# Tracing a nanobody's interface with a MIP18-like domain

A loop glutamate, set between a proline and an isoleucine, offered this nanobody a negative charge, a backbone to hydrogen-bond with and a short carbon chain to lean against. It belongs to the target, a MIP18 family-like domain-containing protein from unclassified Candidatus Omnitrophota. All structures and binding outcomes here were computed, and none was measured in an experiment.

Target sequence: MGTQLTREDVIAVAKQCFDPEIPVNIWDLGLIYDIDIPSGSDDVHIKMSLTSKACPAAQQIPEMLRSKLKVSGKTREIKIDLVFDPVWTPERISAEGKKKLGLLEE

Starting nanobody: QVQLVESGGGLVQVGGSLRLSCVVSGSVSYLFLMGWYRQAPGKRREMVADIFTNGYTKYAGSVKGRFTISRDNAKKTSYLQMNNVKPEDTGVYYCRLISGDSYWGQGTQVTVSS

In silico complex, binder last:
Amino acid sequence: MGTQLTREDVIAVAKQCFDPEIPVNIWDLGLIYDIDIPSGSDDVHIKMSLTSKACPAAQQIPEMLRSKLKVSGKTREIKIDLVFDPVWTPERISAEGKKKLGLLEE
Amino acid sequence: QVQLVESGGGLVQVGGSLRLSCVVSGSVSYLFLMGWYRQAPGKRREMVADIFTNGYTKYAGSVKGRFTISRDNAKKTSYLQMNNVKPEDTGVYYCRLISGDSYWGQGTQVTVSS
Repeated sequence: MGTQLTREDVIAVAKQCFDPEIPVNIWDLGLIYDIDIPSGSDDVHIKMSLTSKACPAAQQIPEMLRSKLKVSGKTREIKIDLVFDPVWTPERISAEGKKKLGLLEE
Repeated sequence: QVQLVESGGGLVQVGGSLRLSCVVSGSVSYLFLMGWYRQAPGKRREMVADIFTNGYTKYAGSVKGRFTISRDNAKKTSYLQMNNVKPEDTGVYYCRLISGDSYWGQGTQVTVSS
């Protein structure tokens, strides 16, 4: 746990975070808009969104992500900005997420 | 107990119109996706239309421009307006809900007669 988090580490953690109303992790759902880890820094800055402003898990999802990042590696500060510009669309769902939701076209 | 009940199926002439409804009963907190699928005899169930909680829609190529999906969140209801129907549209139409789990209706028959 003493090493700086990488972008790949943040993605792996995001894949462990779920919206309880949608059976797909938040990375595959396309909720992570930006990951910024300044060179040589223990800080992690994340921009993320939700499937709508009315999502009942709006408070729980960012806190779940923050908590899991804190135990995954060396961090000083984790900033998570919840943004709604651009608005989330289902086109952001990964191929794996679409497969899990039964939305993958053949 | 979440249940999906389709209605509005039946016999329709080629070129005609039909409107299907799907009402969700039971306690649900977030209607993420409501959709319509169909299955003809001897064929796989295929997607017809999806509508997401934020209003974004997707259609199968075979129905685009002819069918319209809509939803009324207050009534927990989705609608499939089927216009200019073709014999290929014959099948059992199932509504779908994603809200925590994925739920399906029992289906309603649509038969397009020439």

Numbering runs sequentially along each chain rather than by an antibody scheme. At the start, the binder's first complementarity-determining region, CDR1, lay against that glutamate, target Glu21, and the target loop around Thr51. CDR2 covered target Trp88 through Glu91, while CDR3 reached target Glu21, Pro23 and Leu101. Each variant was made from the running best and compared with it.

## CDR1 and the target loops at Glu21 and Thr51

Tyr30Ile/Phe32Pro was predicted to weaken binding greatly. Binder Tyr30 had rested against target Glu21, Cys55 and Pro56 and hydrogen-bonded to target Thr51 and Ser52, while binder Phe32 had nestled against target Ile22, Thr51 and Trp88. The variant could not be placed reliably on the target. Losing either ring, or constraining the loop with proline, could have been responsible.

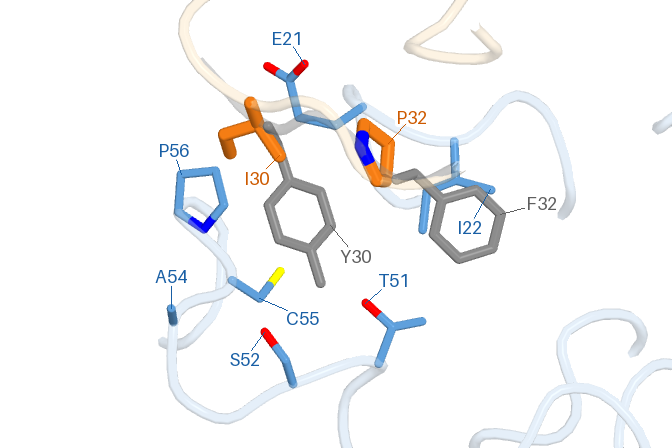
Tyr30Ile/Phe32Pro is overlaid on the earlier pose, with old side chains gray, new ones orange and target residues, including Glu21, Thr51 and Cys55, blue. Throughout, dashed lines are the polar contacts of just the one model drawn; the text counts only contacts that most of the models share.

Ser29Asn/Tyr30His/Lys58Ser came out behind in the prediction. Binder His30 still touched target Glu21 and Cys55 but lacked tyrosine's hydrogen bonds and its contact with target Pro56. Binder Asn29 only grazed the glutamate, and Ser58 gave up lysine's salt bridge to target Glu105. The smaller ring and the missing charge were both plausible costs.

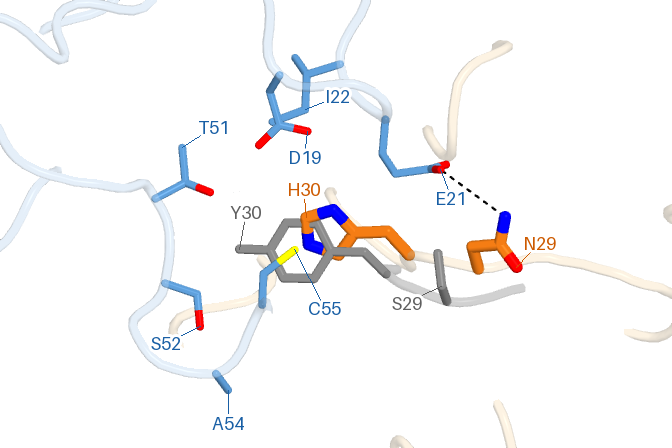
Tyr30His and Ser29Asn are shown beside target Glu21, Thr51, Ser52 and Cys55.

With Tyr30Arg/Lys58Tyr, computed binding went down sharply. No dependable pose emerged, so the new contacts could not be read. A flexible, charged arginine may have been a poor substitute for the flat ring at binder position 30, although the lysine's salt bridge was removed as well.

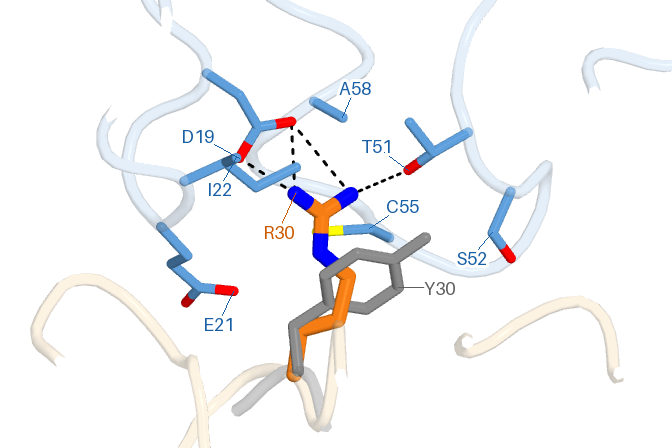
Tyr30Arg appears among target Asp19, Glu21, Thr51 and Cys55.

## Around target Pro90 and Glu21

Thr53Ser/Tyr56His/Ser99Arg was predicted to diminish binding. Binder Tyr56 had stretched along target Thr89, Pro90 and Glu91, hydrogen-bonding to the last, whereas histidine reached only the proline. Binder position 53 stayed marginal, and Arg99 gained a salt bridge to target Glu21. That charge pair apparently could not make up for the lost tyrosine contacts.

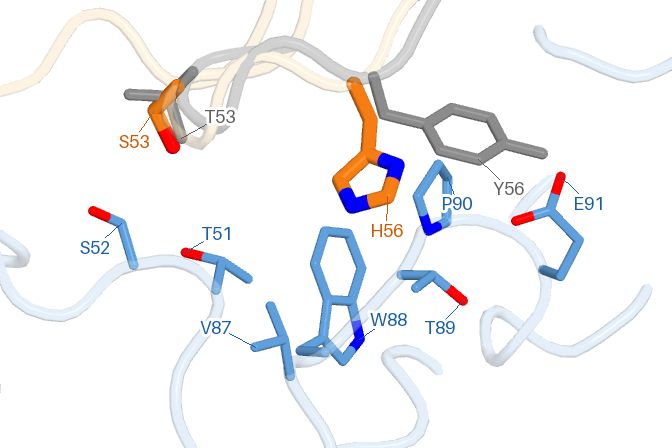
Tyr56His and Thr53Ser are drawn with target Thr51, Ser52, Pro90 and Glu91.

Phe52Gly decreased predicted affinity. The binder's CDR2 phenylalanine had lain against target Pro90 and Leu103, and glycine made no lasting contact. Neighbouring binder residues gained hydrogen bonds to the backbone of target Thr51, but framework Tyr37 lost its bond to target Gly102. Uncovering a nonpolar patch probably cost more than this rearrangement returned.

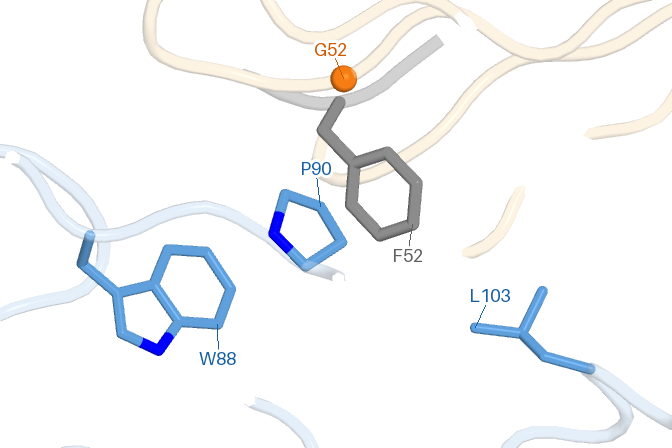
Phe52Gly is shown facing target Trp88, Pro90 and Leu103.

Ser29Asn on its own was predicted to strengthen binding, and it became the running best. Serine at this CDR1 position had hydrogen-bonded to target Glu21. The longer asparagine kept that bond and also pressed against the glutamate, a likely source of the gain. The same substitution had appeared in a losing variant, which shows how companions can mask a useful change.

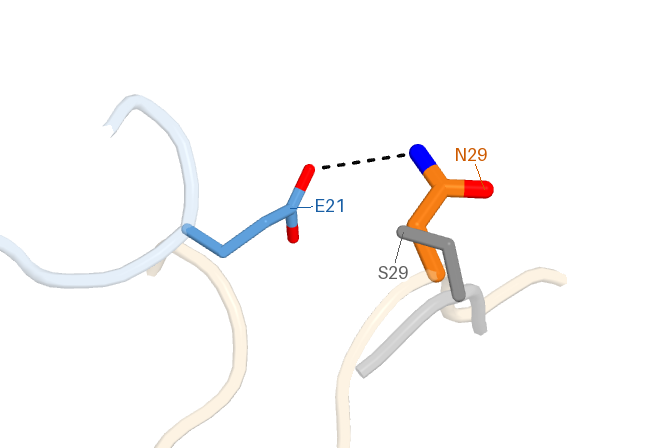
Ser29Asn is shown next to target Glu21.

Phe52Val came out behind in the prediction. Binder Val52 retained the contact with target Pro90 but fell short of target Leu103, and binder Tyr30 lost its hydrogen bonds to target Ser52. Together with the glycine result, this suggested that the position needed size as well as nonpolar character.

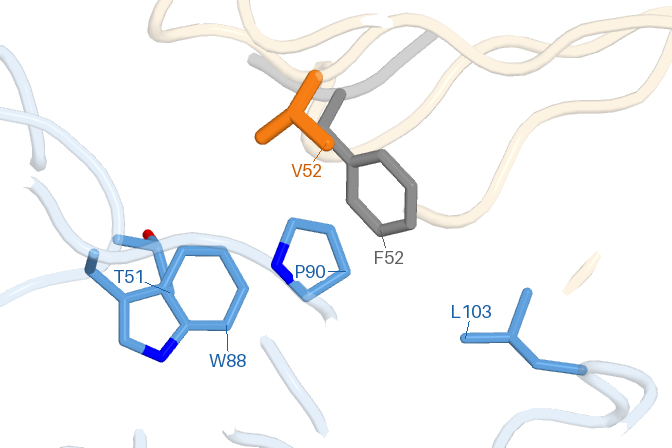
Phe52Val appears with target Trp88, Pro90 and Leu103.

Asn54Pro left predicted affinity essentially unchanged and was not carried forward. Binder Asn54 had hydrogen-bonded to the backbone of target Trp88, while proline only brushed target Thr51 and Trp88. The bond may have been worth little, as often happens when water competes for the same groups, or proline's rigidity may have offset its loss.

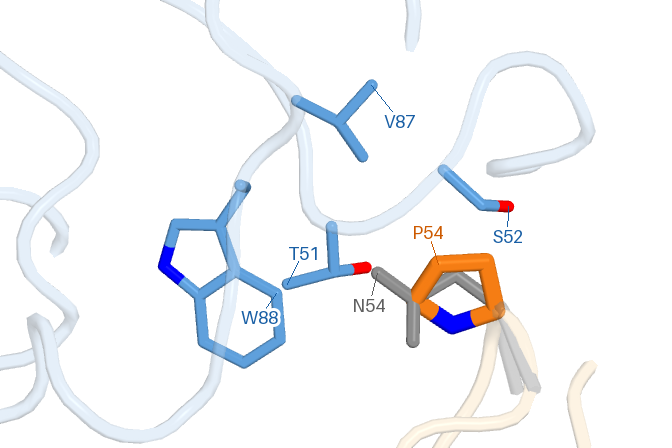
Asn54Pro is drawn near target Thr51 and Trp88.

Computed binding went down with Tyr56Gly/Lys58Arg/Ile98Leu. Binder Gly56 scarcely reached target Pro90. Binder Lys58 had no persistent contact in the running best, whereas arginine lay against target Leu103 and bonded to its backbone. At binder position 98, leucine met target Leu101 just as isoleucine had. Removal of the tyrosine ring was therefore the likeliest cause, though it was not isolated.

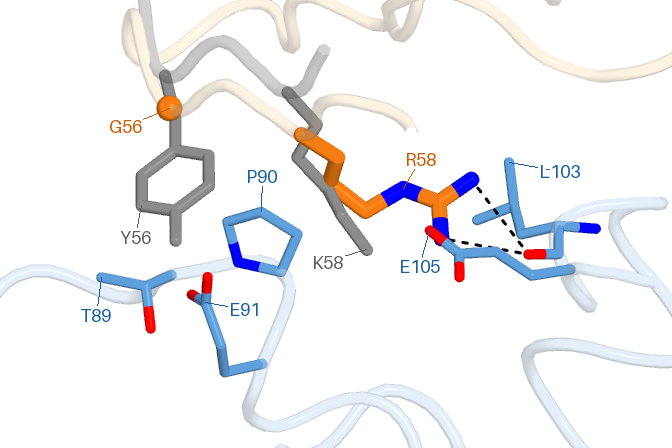
Tyr56Gly and Lys58Arg are shown with target Pro90, Glu91, Leu103 and Glu105.

## CDR3 and the target loop from Pro20 to Pro23

Thr53Gln/Ser99Val/Gly100Leu was predicted to diminish binding severely. The local contacts did little to explain this: binder Gln53 touched target Ser52 instead of Thr51, Val99 remained peripheral, and Leu100 kept the backbone hydrogen bond to target Glu21 while adding packing. In CDR1, however, Asn29 and Tyr30 lost hydrogen bonds to target Glu21 and Ser52, respectively, so the added bulk may have shifted the fit.

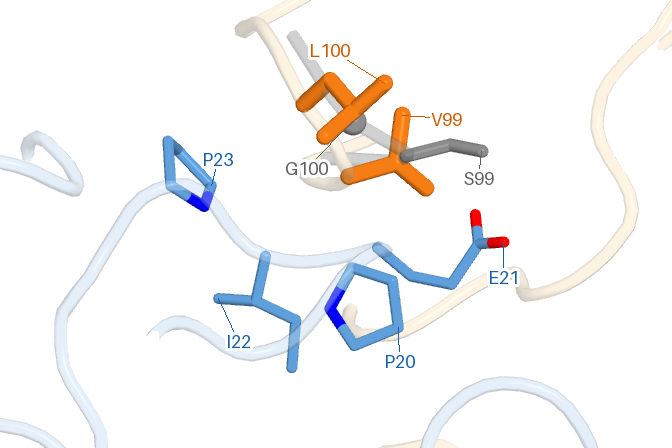
Gly100Leu and Ser99Val are drawn along target Pro20, Glu21, Ile22 and Pro23.

Tyr30Asn/Asn54Phe/Ser99Pro came out far behind in the prediction. It altered all three binding loops and yielded no trustworthy pose. No single substitution could be blamed, but once again a variant lacking binder Tyr30 had lost ground, consistent with a need for that broad ring against target Glu21 and Cys55.

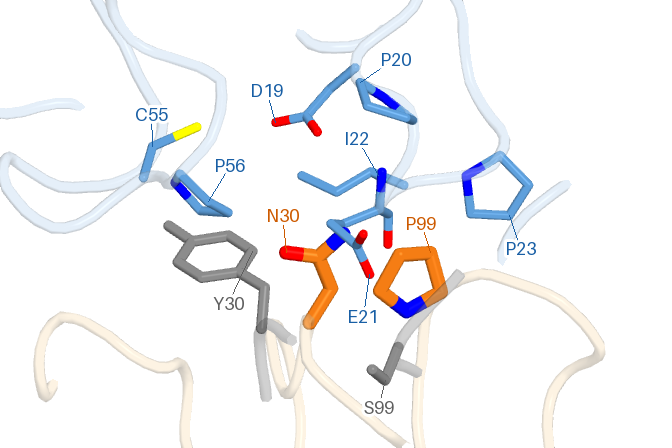
Tyr30Asn and Ser99Pro are overlaid on the earlier pose near target Glu21, Pro23 and Cys55.

Leu31Glu/Gly100Arg was predicted to boost binding, and both substitutions entered the running best. Binder Gly100 had offered only a backbone hydrogen bond to target Glu21. Arginine preserved it, lay along the glutamate, formed a salt bridge with it and bonded to the backbone of target Pro20. This came with some losses, including binder Asn29's hydrogen bond. Binder position 31 made no regular contact before or after, so arginine was the more plausible contributor, although it was never tested alone.

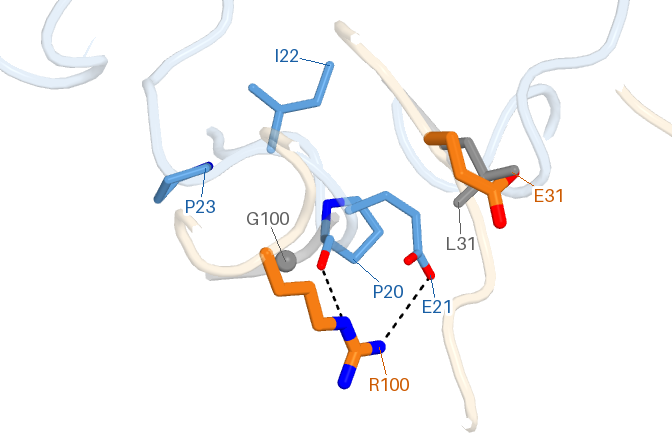
Gly100Arg and Leu31Glu appear with target Pro20, Glu21, Ile22 and Pro23.

## CDR2 and CDR3 against target Thr51, Glu91 and Leu101

Predicted affinity decreased steeply with Tyr56Phe/Arg96Lys/Ser99Asn. Binder Phe56 kept the ring contacts but had no hydroxyl to bond with target Glu91. Binder Arg96 had hydrogen-bonded to the backbones of target Leu101 and Gly102, which suits arginine's forked tip, and lysine reproduced neither bond. Binder Asn99 stayed at the fringe. Either loss of polar contact could have mattered.

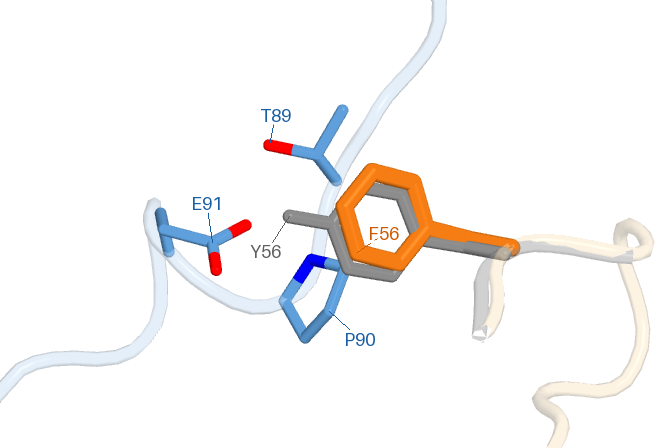
Tyr56Phe is shown against target Thr89, Pro90 and Glu91.

Thr53His/Tyr56His/Ser99Asn was predicted to weaken binding by a wide margin. Binder His53 gained contacts with target Thr51 and Trp88, but His56 again reached only target Pro90, and Asn99 added nothing evident. Binder Tyr30 also lost its bond to target Ser52 and its packing against target Cys55 and Pro56. The fit of both aromatic positions seemed to have suffered.

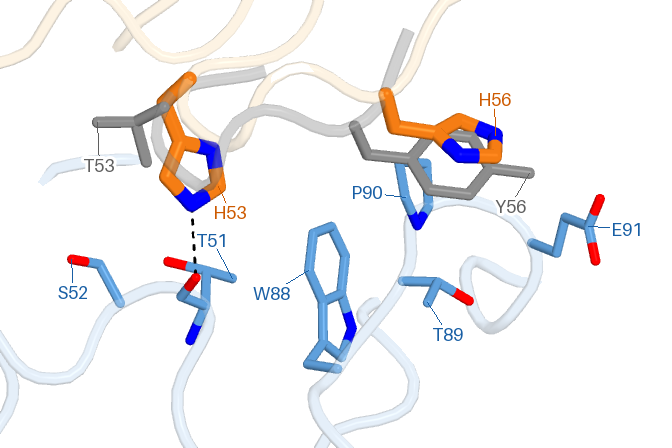
Tyr56His and Thr53His are drawn with target Thr51, Trp88, Pro90 and Glu91.

For Tyr56Phe/Ile98Val/Arg100Tyr, computed binding went down. Binder Tyr100 rested on target Glu21 and Pro23 and kept the backbone bond, but forfeited the salt bridge and the bond to target Pro20. Binder Phe56 again lacked the bond to target Glu91, and Val98 only skimmed target Leu101. Ring packing apparently did not replace the polar interactions.

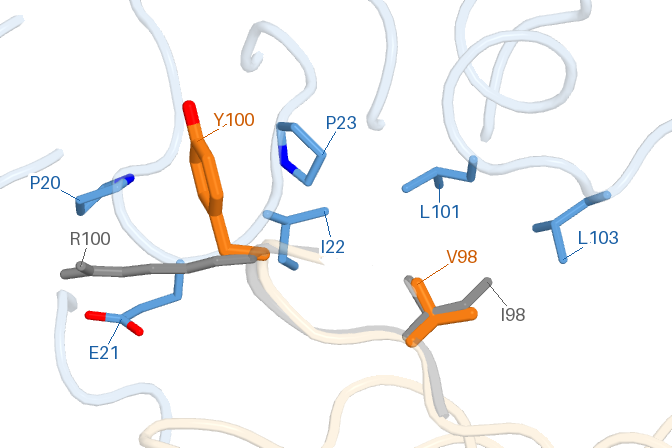
Arg100Tyr and Ile98Val appear beside target Pro20, Glu21, Pro23 and Leu101.

Thr53Asp/Gly55Asp/Ile98Val increased predicted affinity and became the running best. Binder Thr53 had only brushed target Thr51 and Ser52, whereas aspartate settled against both and hydrogen-bonded to Thr51. Binder Asp55 made no lasting contact, and Val98 met target Pro23 in place of Leu101. Binder Phe32 and Phe52 gained contacts with target Leu101 and Leu103, respectively, while Tyr30 lost its hydrogen bonds. A short acceptor at position 53 may have taken over part of the tyrosine's role, but the three substitutions were not separated.

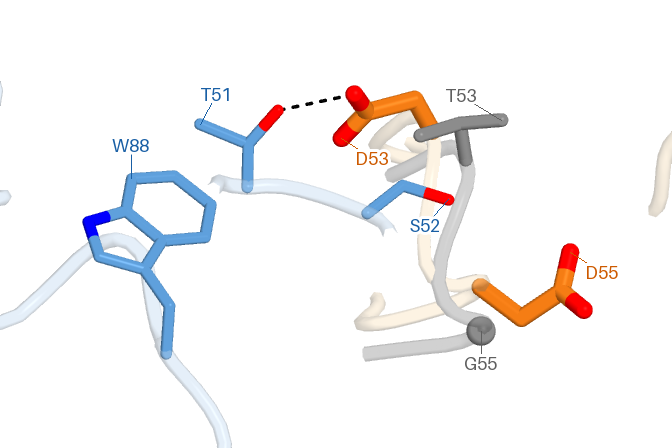
Thr53Asp and Gly55Asp are shown near target Thr51, Ser52 and Trp88.

## The whole interface

The overall best design carried Ser29Asn/Leu31Glu/Thr53Asp/Gly55Asp/Ile98Val/Gly100Arg. It came out far ahead of the starting nanobody in the prediction, and its interface was modelled with confidence.

Final nanobody: QVQLVESGGGLVQVGGSLRLSCVVSGSVNYEFLMGWYRQAPGKRREMVADIFDNDYTKYAGSVKGRFTISRDNAKKTSYLQMNNVKPEDTGVYYCRLVSRDSYWGQGTQVTVSS

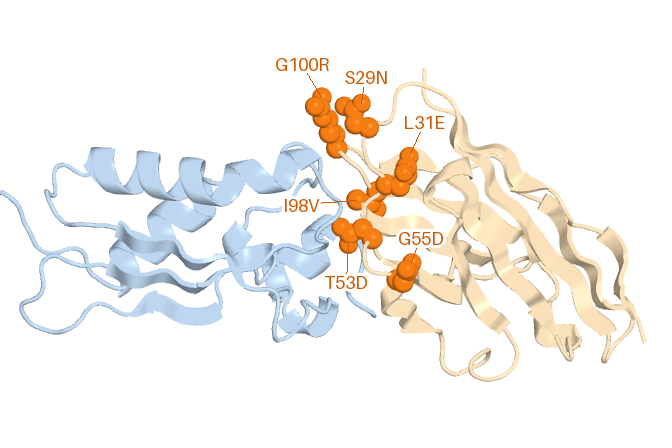
The final complex is shown with the target pale blue, the binder pale orange and the side chains that differ from the start as orange spheres.

The predictions favored a binder with an aromatic core: Tyr30 against target Glu21 and Cys55, Phe32 against target Ile22 and Trp88, Phe52 over target Pro90 and Leu103, and Tyr56 along target Thr89 and Pro90 with its hydroxyl available to Glu91. The evidence was cleanest for binder Phe52, which was changed alone. At binder position 30, the large ring appeared to matter more than its hydrogen bonds, which the final design lacked.

Around that core, they favored polar side chains matched to the target's loops. On the binder, these were Asn29 and Arg100 at target Glu21, Asp53 at target Thr51, and Arg96 at the backbone of target Leu101, although only Asn29 was tested singly. Binder position 54 tolerated proline, while the individual value of Glu31, Asp55 and Val98 remained unresolved.

The changes to avoid, as far as the predictions went, were shrinking or removing the aromatic side chains and giving up either binder arginine, at 96 or 100. Variants with larger residues at binder position 53 also fared badly. A new salt bridge or hydrogen bond never rescued a variant that had sacrificed one of the core aromatic residues.